Q: What are the target and the starting binder?

A: The target is a START-like domain-containing protein from Cytophagaceae: MPANNFEFEYEVKASPKVLYPYLSTASGLQQWFADKVTVPNASTFHFYWDDENHPAVLIQSKLNKFVRFEFLNPKDETSKGFIELKLEVSELSNTTYLKVTDSASTFKSDDDAAELWDYLCDKLKEIVGS

The binder is a nanobody, numbered sequentially along its chain: QVQLQESGGGLVQPGGSLRLSCSASGSISSIFLMGWYRQALGKQRELVANIDRKGDTFYIDSVKGRFTISRDNAKNMVYLQMNSLKPEDTAVYFCNAYKYDDDDPGDVYQYWGQGTQVTVSS

The predicted pose of the binder on its target:
């Protein structure tokens, strides 16, 4: 199946060091990204939305820079695609941006994808802005 | 219970090409993602490219258009064709595989090869 790549960018009023644990840990991700997050072994994350388990692996990361999760399809023993969460600081404004790339989710339109990611990132902004 | 063996590394001039090979053996039926990571001296290991069971590929930006990952359906082999090599591609290249757990299909395990040195030198 061809991947749908959705890309979004959000200004976040927190440093990469403050933000990174919210991208890279079960406890951090559970506060904004998923309803529940568990790490059953060293390689596996389980993300729960609406009591449904969405297993993933953290296939790449760089401290204070990014994480990339490959989402899994155990029934077919395949992969659904990835979500990458990347932190960049603008040298001109000294502003931190969260860049989202989502090729694991299926949306009928860019508007539906934007609505989900706007909602999730608003939650993250509330956590780190307060 | 998965063994990965790399080959094809070596010394090459800038602009040259190398083809890395990785063979997988053992309990390989539930491998769903294979790929290549590299580690330059003094740096963290980074993903280069991967390919899933369906043949879908991913590449990091620094290698797009120069490297091609592929698989051989008959031999349980994964290849990395590296063209237009640059000094910054110098690293130990590791084959990597993710396998679904036989008993708990929401869980995965990761396996690594021993690595093969690629050196791009003027």
């Amino acid at each position: 199946m061809p991947a749908n790549n959705f890309e979004f960018e959000y200004e976040v009023k927190a440093s990469p060091k403050v933000l990174y644990p919210y991208l890279s840990t079960a406890s951090g991700l559970q506060q904004w990204f998923a309803d529940k997050v568990t790490v059953p072994n060293a390689s596996t994350f389980h993300f729960y939305w609406d009591d449904e388990n969405h297993p993933a692996v953290l296939i790449q990361s760089k401290l204070n820079k990014f994480v990339r999760f490959e989402f899994l399809n155990p029934k077919d023993e395949t992969s659904k695609g990835f979500i990458e969460l990347k932190l960049e600081v603008s040298e001109l404004s000294n502003t931190t941006y969260l860049k989202v790339t989502d090729s694991a989710s299926t949306f009928k339109s860019d508007d539906d994808a934007a609505e989900l990611w706007d909602y999730l990132c608003d939650k993250l902004k509330e956590i780190v802005g307060s | 219970q998965v063994q990965l063996q790399e080959s094809g590394g070596g010394l090459v001039q800038p602009g040259g090409s190398l083809r890395l090979s990785c063979s997988a053996s053992g309990s390989i039926s539930s491998i769903f993602l294979m790929g290549w990571y590299r580690q330059a001296l003094g740096k963290q290991r980074e993903l280069v490219a991967n390919i899933d069971r369906k043949g879908d590929t991913f590449y990091i930006d620094s290698v797009k258009g120069r490297f091609t990952i592929s698989r051989d359906n008959a031999k349980n082999m994964v290849y990395l064709q590296m063209n237009s090599l640059k000094p910054e591609d110098t690293a130990v290249y590791f084959c990597n595989a993710y396998k679904y757990d036989d008993d708990d299909p929401g869980d995965v395990y990761q396996y690594w090869g021993q690595g093969t040195q690629v050196t791009v030198s003027s």

Q: Where does it sit?

A: Mostly on target strands, around His46, Val57, Ile59, Leu72 and Glu77, using its CDR loops and some framework. All structures and binding outcomes here are computed, not measured. Each mutant is built on and compared with the reference, the best design so far.

Q: What do D52L and R53D in CDR2 do, with V108H in CDR3?

A: The calculation disfavors this mutant, which has no reliable placement. Binder Arg53 forms a salt bridge with target Glu77, which aspartate would probably repel, and binder Val108 lies against target Val57. Binder Asp52 only grazes the target. No single mutation can be blamed.

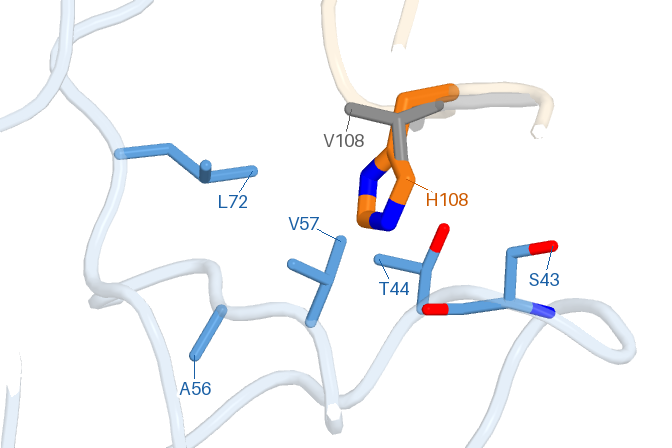
V108H overlaid on the reference pose near target Thr44, Val57 and Leu72, with the old side chain gray, the new orange and target residues blue. In every panel, a dashed line is a polar contact in that particular model; the text follows the consensus of the predictions, so the two can differ.

Q: And S29T in CDR1, with Y98K and Y109F in CDR3?

A: This mutant is less likely to bind, by the model, and its position is uncertain. Binder Ser29 and Tyr109 are peripheral, but Tyr98 covers target Val57 and Ile59. A charge beside those hydrophobic residues is a plausible, unisolated cause.

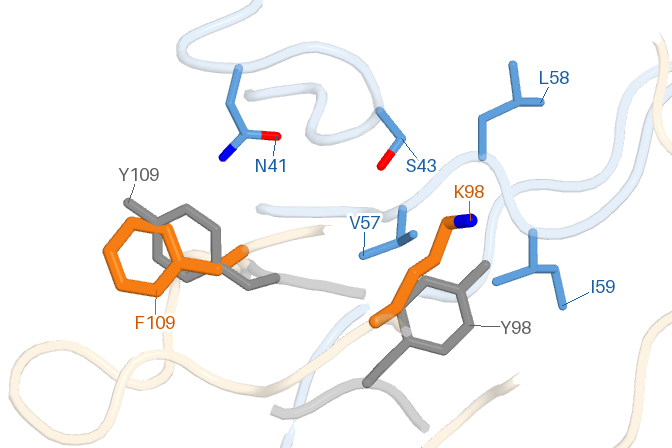
Y98K and Y109F with target Asn41, Ser43, Val57 and Ile59.

Q: What about G106S in CDR3?

A: It is favored by the calculation and becomes the reference. Serine keeps glycine's backbone hydrogen bond to target His46, while binder Val108 trades target Ser43 for Leu72. Serine may restrain the loop, though the contacts explain little.

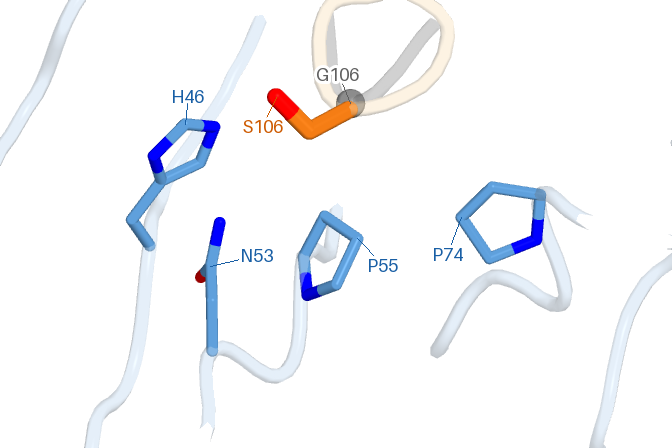
G106S with target His46, Asn53, Pro55 and Pro74.

Q: How does N50Y in CDR2 fare, with Y100M and Q110K in CDR3?

A: The mutant is more likely to bind, by the model, and all three carry forward. Where binder Asn50 only skims the surface, tyrosine reaches target Ile59 and hydrogen-bonds to Glu70. Binder Met100 gives up tyrosine's hydrogen bonds to the target backbone but still covers target Leu72, Pro74 and Glu77. Binder Lys110 meets target Ser43 more fully than glutamine does. Credit cannot be divided.

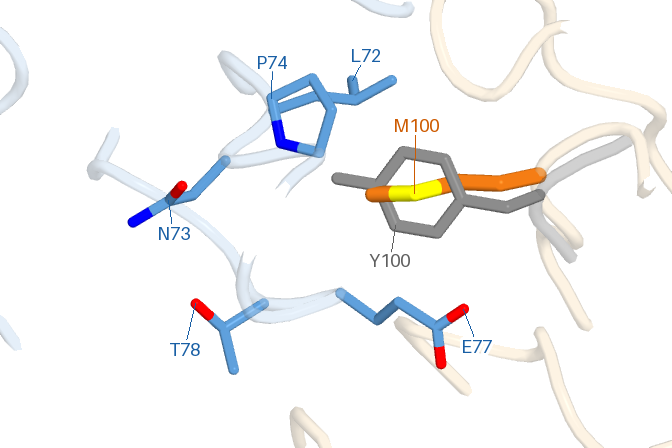
Y100M with target Leu72, Asn73, Pro74, Glu77 and Thr78.

Q: What does V108G do alone?

A: It makes binding less likely, by the model. The binder's backbone still hydrogen-bonds to target Asn41 and Thr44, but nothing replaces valine against target Val57 and Leu72. The hydrophobic side chain appears to matter in itself.

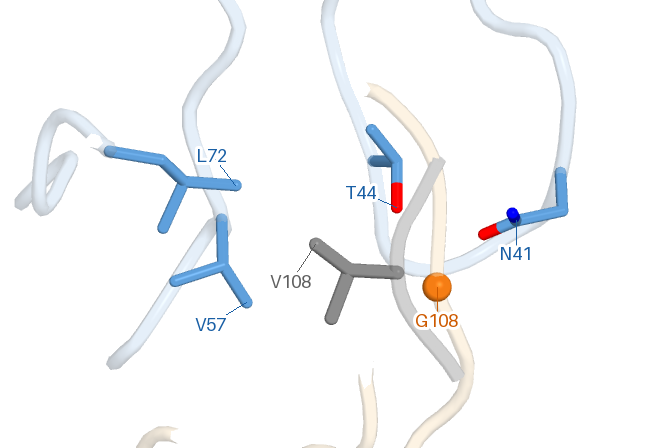
V108G with target Asn41, Thr44, Val57 and Leu72.

Q: And F58E in CDR2?

A: The calculation favors it, making it the new reference. The phenylalanine leans on target Arg68, whereas glutamate touches target Phe82, and binder Leu33 now reaches target Glu70. A negative charge may suit Arg68's neighborhood, but no salt bridge appears.

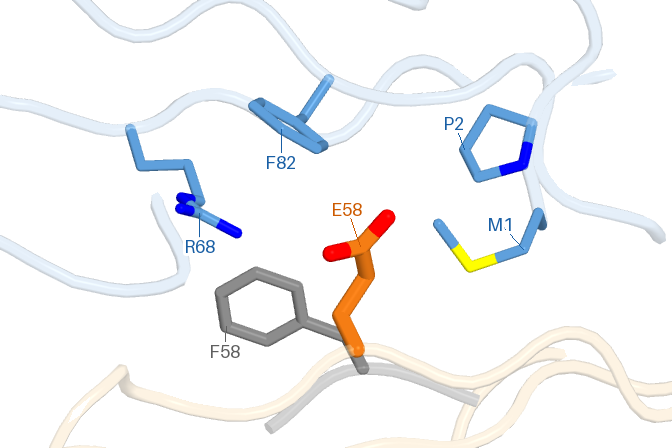
F58E with target Met1, Pro2, Arg68 and Phe82.

Q: What follows from Y109K in CDR3?

A: The mutant is about as likely to bind, by the model, so the reference stays. Tyrosine only brushes target Asn41 and Ser43, and lysine finds no lasting partner, suggesting that this position contributes little.

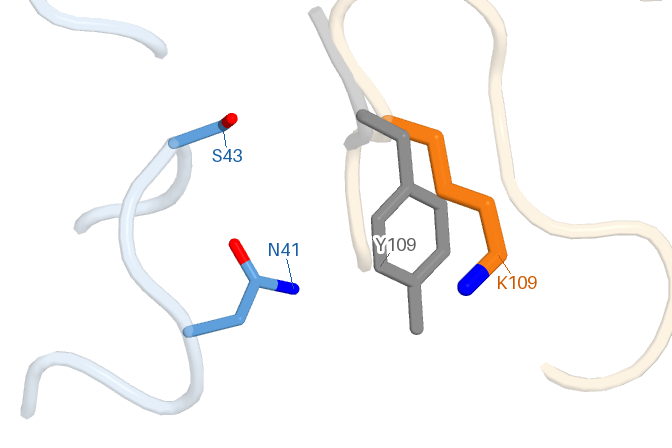
Y109K with target Asn41 and Ser43.

Q: What about L33Y in CDR1 with D107Y in CDR3?

A: The pair is strongly disfavored by the calculation. Binder Tyr33 adds contact with target Ile59 and a hydrogen bond to Glu70, while binder Tyr107 swaps aspartate's hydrogen bond to target His46 for packing against His46 and Pro40. However, binder Phe32 leaves target Glu77 and Thr78, and binder Tyr50 stops packing against target Glu70. The new rings may crowd their neighbors.

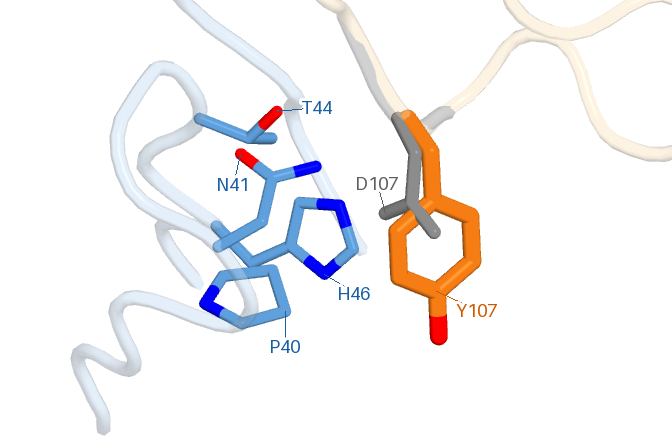
D107Y with target Pro40, Asn41, Thr44 and His46.

Q: And S30H, E58I and P105I, one in each CDR?

A: By the model, binding is less likely. Binder Ser30, Glu58 and Pro105 contact target Glu77, Phe82 and Pro74 respectively, but the mutant docks elsewhere. Its His30 and Ile105 meet target Glu52, and its Ile58 lies by target Tyr119 and Lys123. These contacts don't reveal which mutation drives the move.

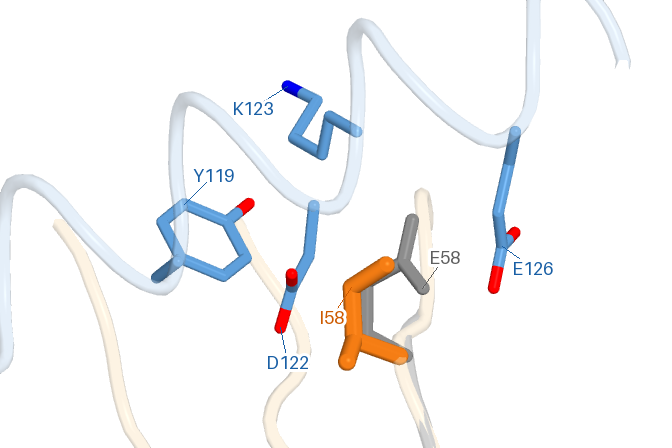
E58I, with the old binder overlaid on the new pose, near target Tyr119, Asp122, Lys123 and Glu126.

Q: How does R53Q fare alone?

A: It is far less likely to bind, by the model, with no dependable docking. Binder Arg53 bonds to both the carboxylate and the backbone of target Glu77 and rests against Thr78. Glutamine is shorter and neutral, so arginine's reach and charge probably anchor this loop.

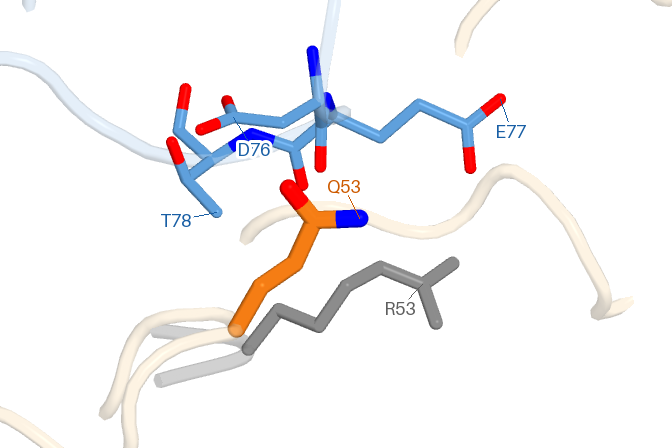
R53Q overlaid on the reference pose near target Asp76, Glu77 and Thr78.

Q: What does S106E do?

A: The calculation is essentially indifferent, and serine stays. Glutamate keeps the contacts with target His46 and Pro55, adds a hydrogen bond to Asn53 and touches Pro74, while binder Phe32 loses target Thr78. Extra contacts need not improve a prediction.

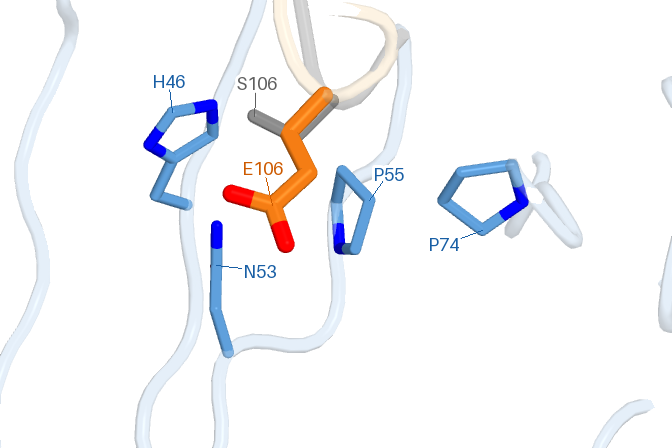
S106E with target His46, Asn53, Pro55 and Pro74.

Q: What about Y50F, M100L and V108H together?

A: The calculation heavily disfavors them and settles on no pose. Phenylalanine lacks the hydroxyl that binder Tyr50 offers target Arg68 and Glu70. Leucine is branched where methionine lies flexibly over target Leu72 and Pro74, and histidine is larger and more polar than valine. Any of these could be responsible.

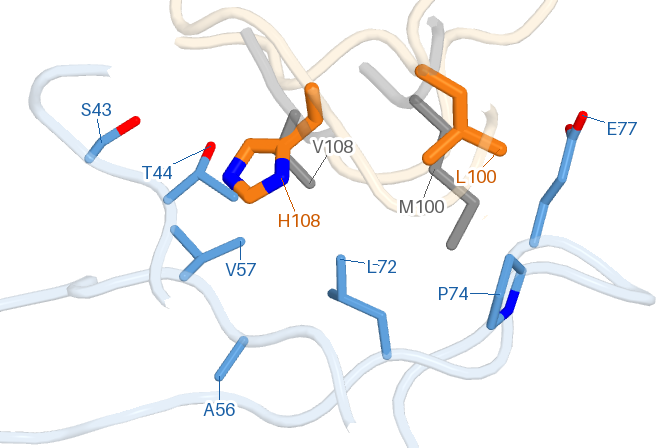
V108H and M100L with target Thr44, Val57, Leu72, Pro74 and Glu77.

Q: And Y98A with D107L?

A: This mutant is more likely to bind, by the model, and becomes the reference. Binder Ala98 abandons target Val57 and Ile59, so that ring is dispensable here. Binder Leu107 drops aspartate's hydrogen bond to target His46 and rests on Pro40. Neighbors seem to compensate: binder Leu47 reaches target Ile59, and binder Ser106 gains a side-chain hydrogen bond to target His46. Neither mutation is tested alone.

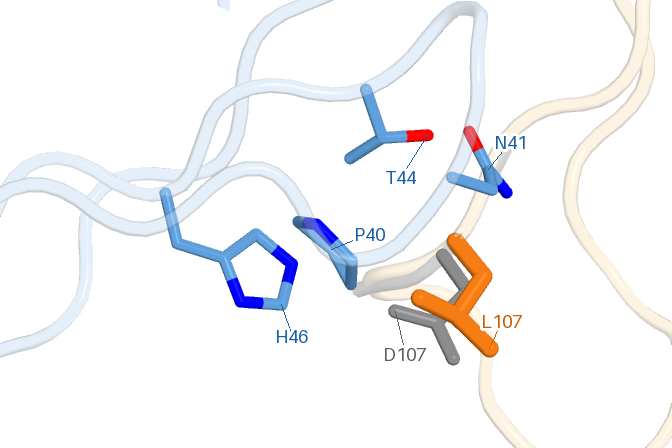
D107L with target Pro40, Asn41, Thr44 and His46.

Q: What comes of F32D in CDR1 with K110E?

A: Binding becomes much less likely, by the model, and no convincing complex forms. Binder Phe32 covers target Val57, Leu72 and Thr78, a largely hydrophobic patch that probably suits aspartate poorly. Glutamate also cannot donate the hydrogen bond that binder Lys110 gives the backbone of target Leu58. Either loss could matter.

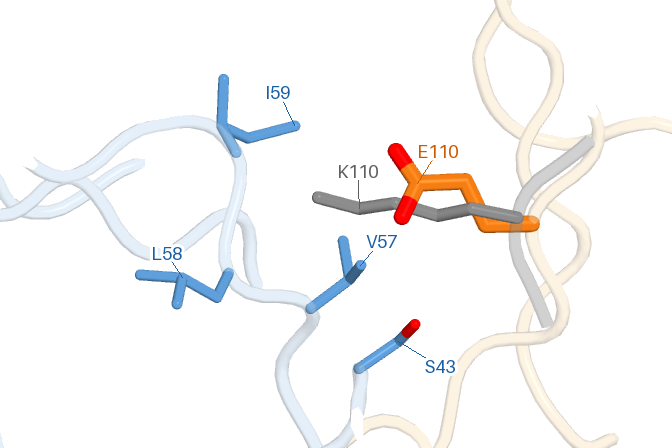
K110E overlaid on the reference pose near target Ser43, Val57, Leu58 and Ile59.

Q: How about K54A in CDR2 with V108A?

A: These are sharply disfavored by the calculation, leaving the placement unresolved. Alanines shorten the side chains that meet target Thr78 (binder Lys54) and target Val57 and Leu72 (binder Val108). This agrees with V108G, though K54A may contribute.

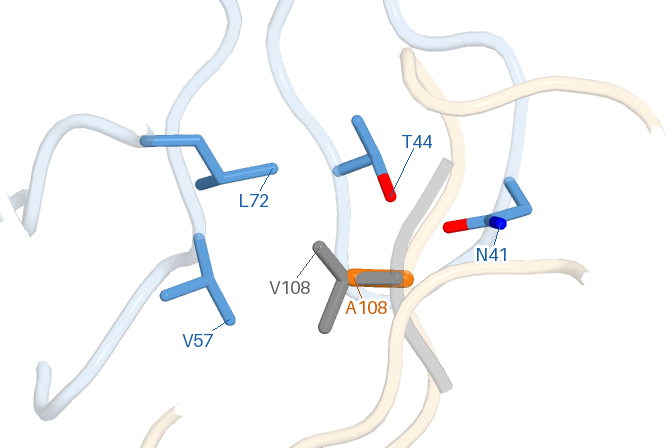
V108A overlaid on the reference pose near target Asn41, Thr44, Val57 and Leu72.

Q: And Y50S alone?

A: The model finds it far less likely to bind. Tyrosine spans target Ile59, Arg68 and Glu70, hydrogen-bonding to both charged residues. Serine holds none of them, and the binder shifts. A hydroxyl apparently needs the ring to carry it that far.

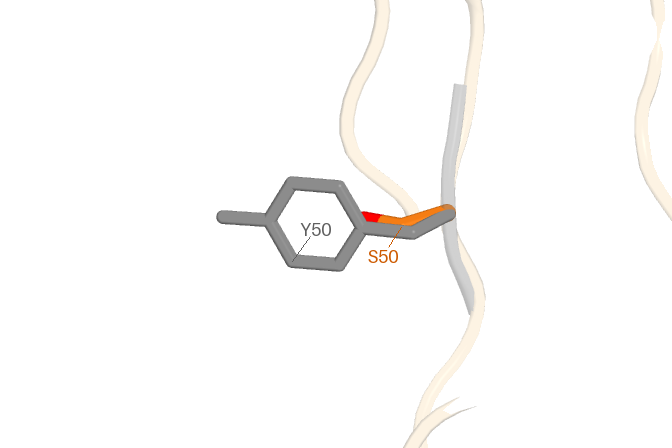
Y50S, with the old binder overlaid on the new pose and no target residue close enough to draw.

Q: What do D52Y, K54G and S106G do?

A: The calculation strongly disfavors the combination. Binder Tyr52 keeps aspartate's contact with target Ser79 and adds a hydrogen bond to Glu70, but binder Gly54 loses target Thr78, and binder Gly106 retains only its backbone bond to target His46. The pose slides, separating binder Ser30 from target Glu77 and binder Tyr50 from target Ile59. The losses seem to outweigh the gain.

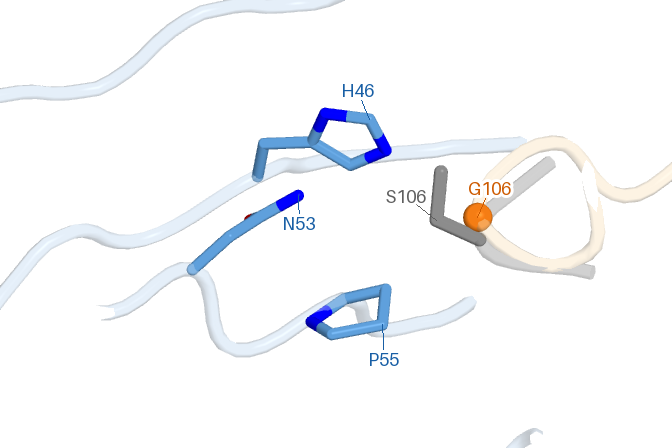
S106G with target His46, Asn53 and Pro55.

Q: And L33I?

A: It is neither favored nor disfavored to any real degree, so leucine stays. Both side chains rest against target Glu70, and their similar size and chemistry probably explain the tie.

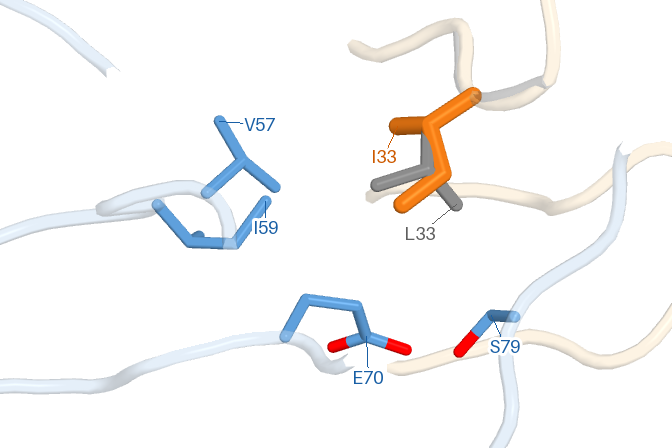
L33I with target Val57, Ile59, Glu70 and Ser79.

Q: Which design is best overall?

A: The one carrying N50Y, F58E, Y98A, Y100M, G106S, D107L and Q110K. By the model, it is far more likely to bind than the start, and its interface is confidently predicted: QVQLQESGGGLVQPGGSLRLSCSASGSISSIFLMGWYRQALGKQRELVAYIDRKGDTEYIDSVKGRFTISRDNAKNMVYLQMNSLKPEDTAVYFCNAAKMDDDDPSLVYKYWGQGTQVTVSS

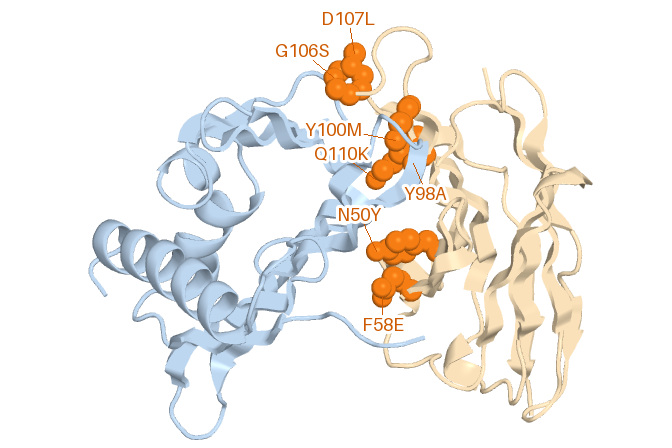
The final complex, with the target pale blue, the binder pale orange and side chains that differ from the start as orange spheres.

Q: What does this target want from a binder?

A: The predictions most clearly favor binder Arg53 facing target Glu77, Tyr50 spanning target Ile59, Arg68 and Glu70, and a compact hydrophobic Val108 on target Val57 and Leu72. They prefer glutamate to phenylalanine at binder position 58, and serine to glycine at 106, where glutamate does about as well. The CDR3 backbone bonds to target Asn41, Thr44 and His46, while framework Tyr37, Arg45 and Leu47 hold target Ile59 and Gln60.

Evidence from combined mutations also supports hydrophobic side chains at binder positions 32, 100 and 107, and lysine at 54 and 110. Position 98 tolerates alanine, 33 isoleucine and 109 lysine. The predictions argue against neutralizing Arg53 or shrinking Tyr50 or Val108 and, less certainly, against acids at 32 and 110, histidine at 108, or tyrosines at 33 and 107 together.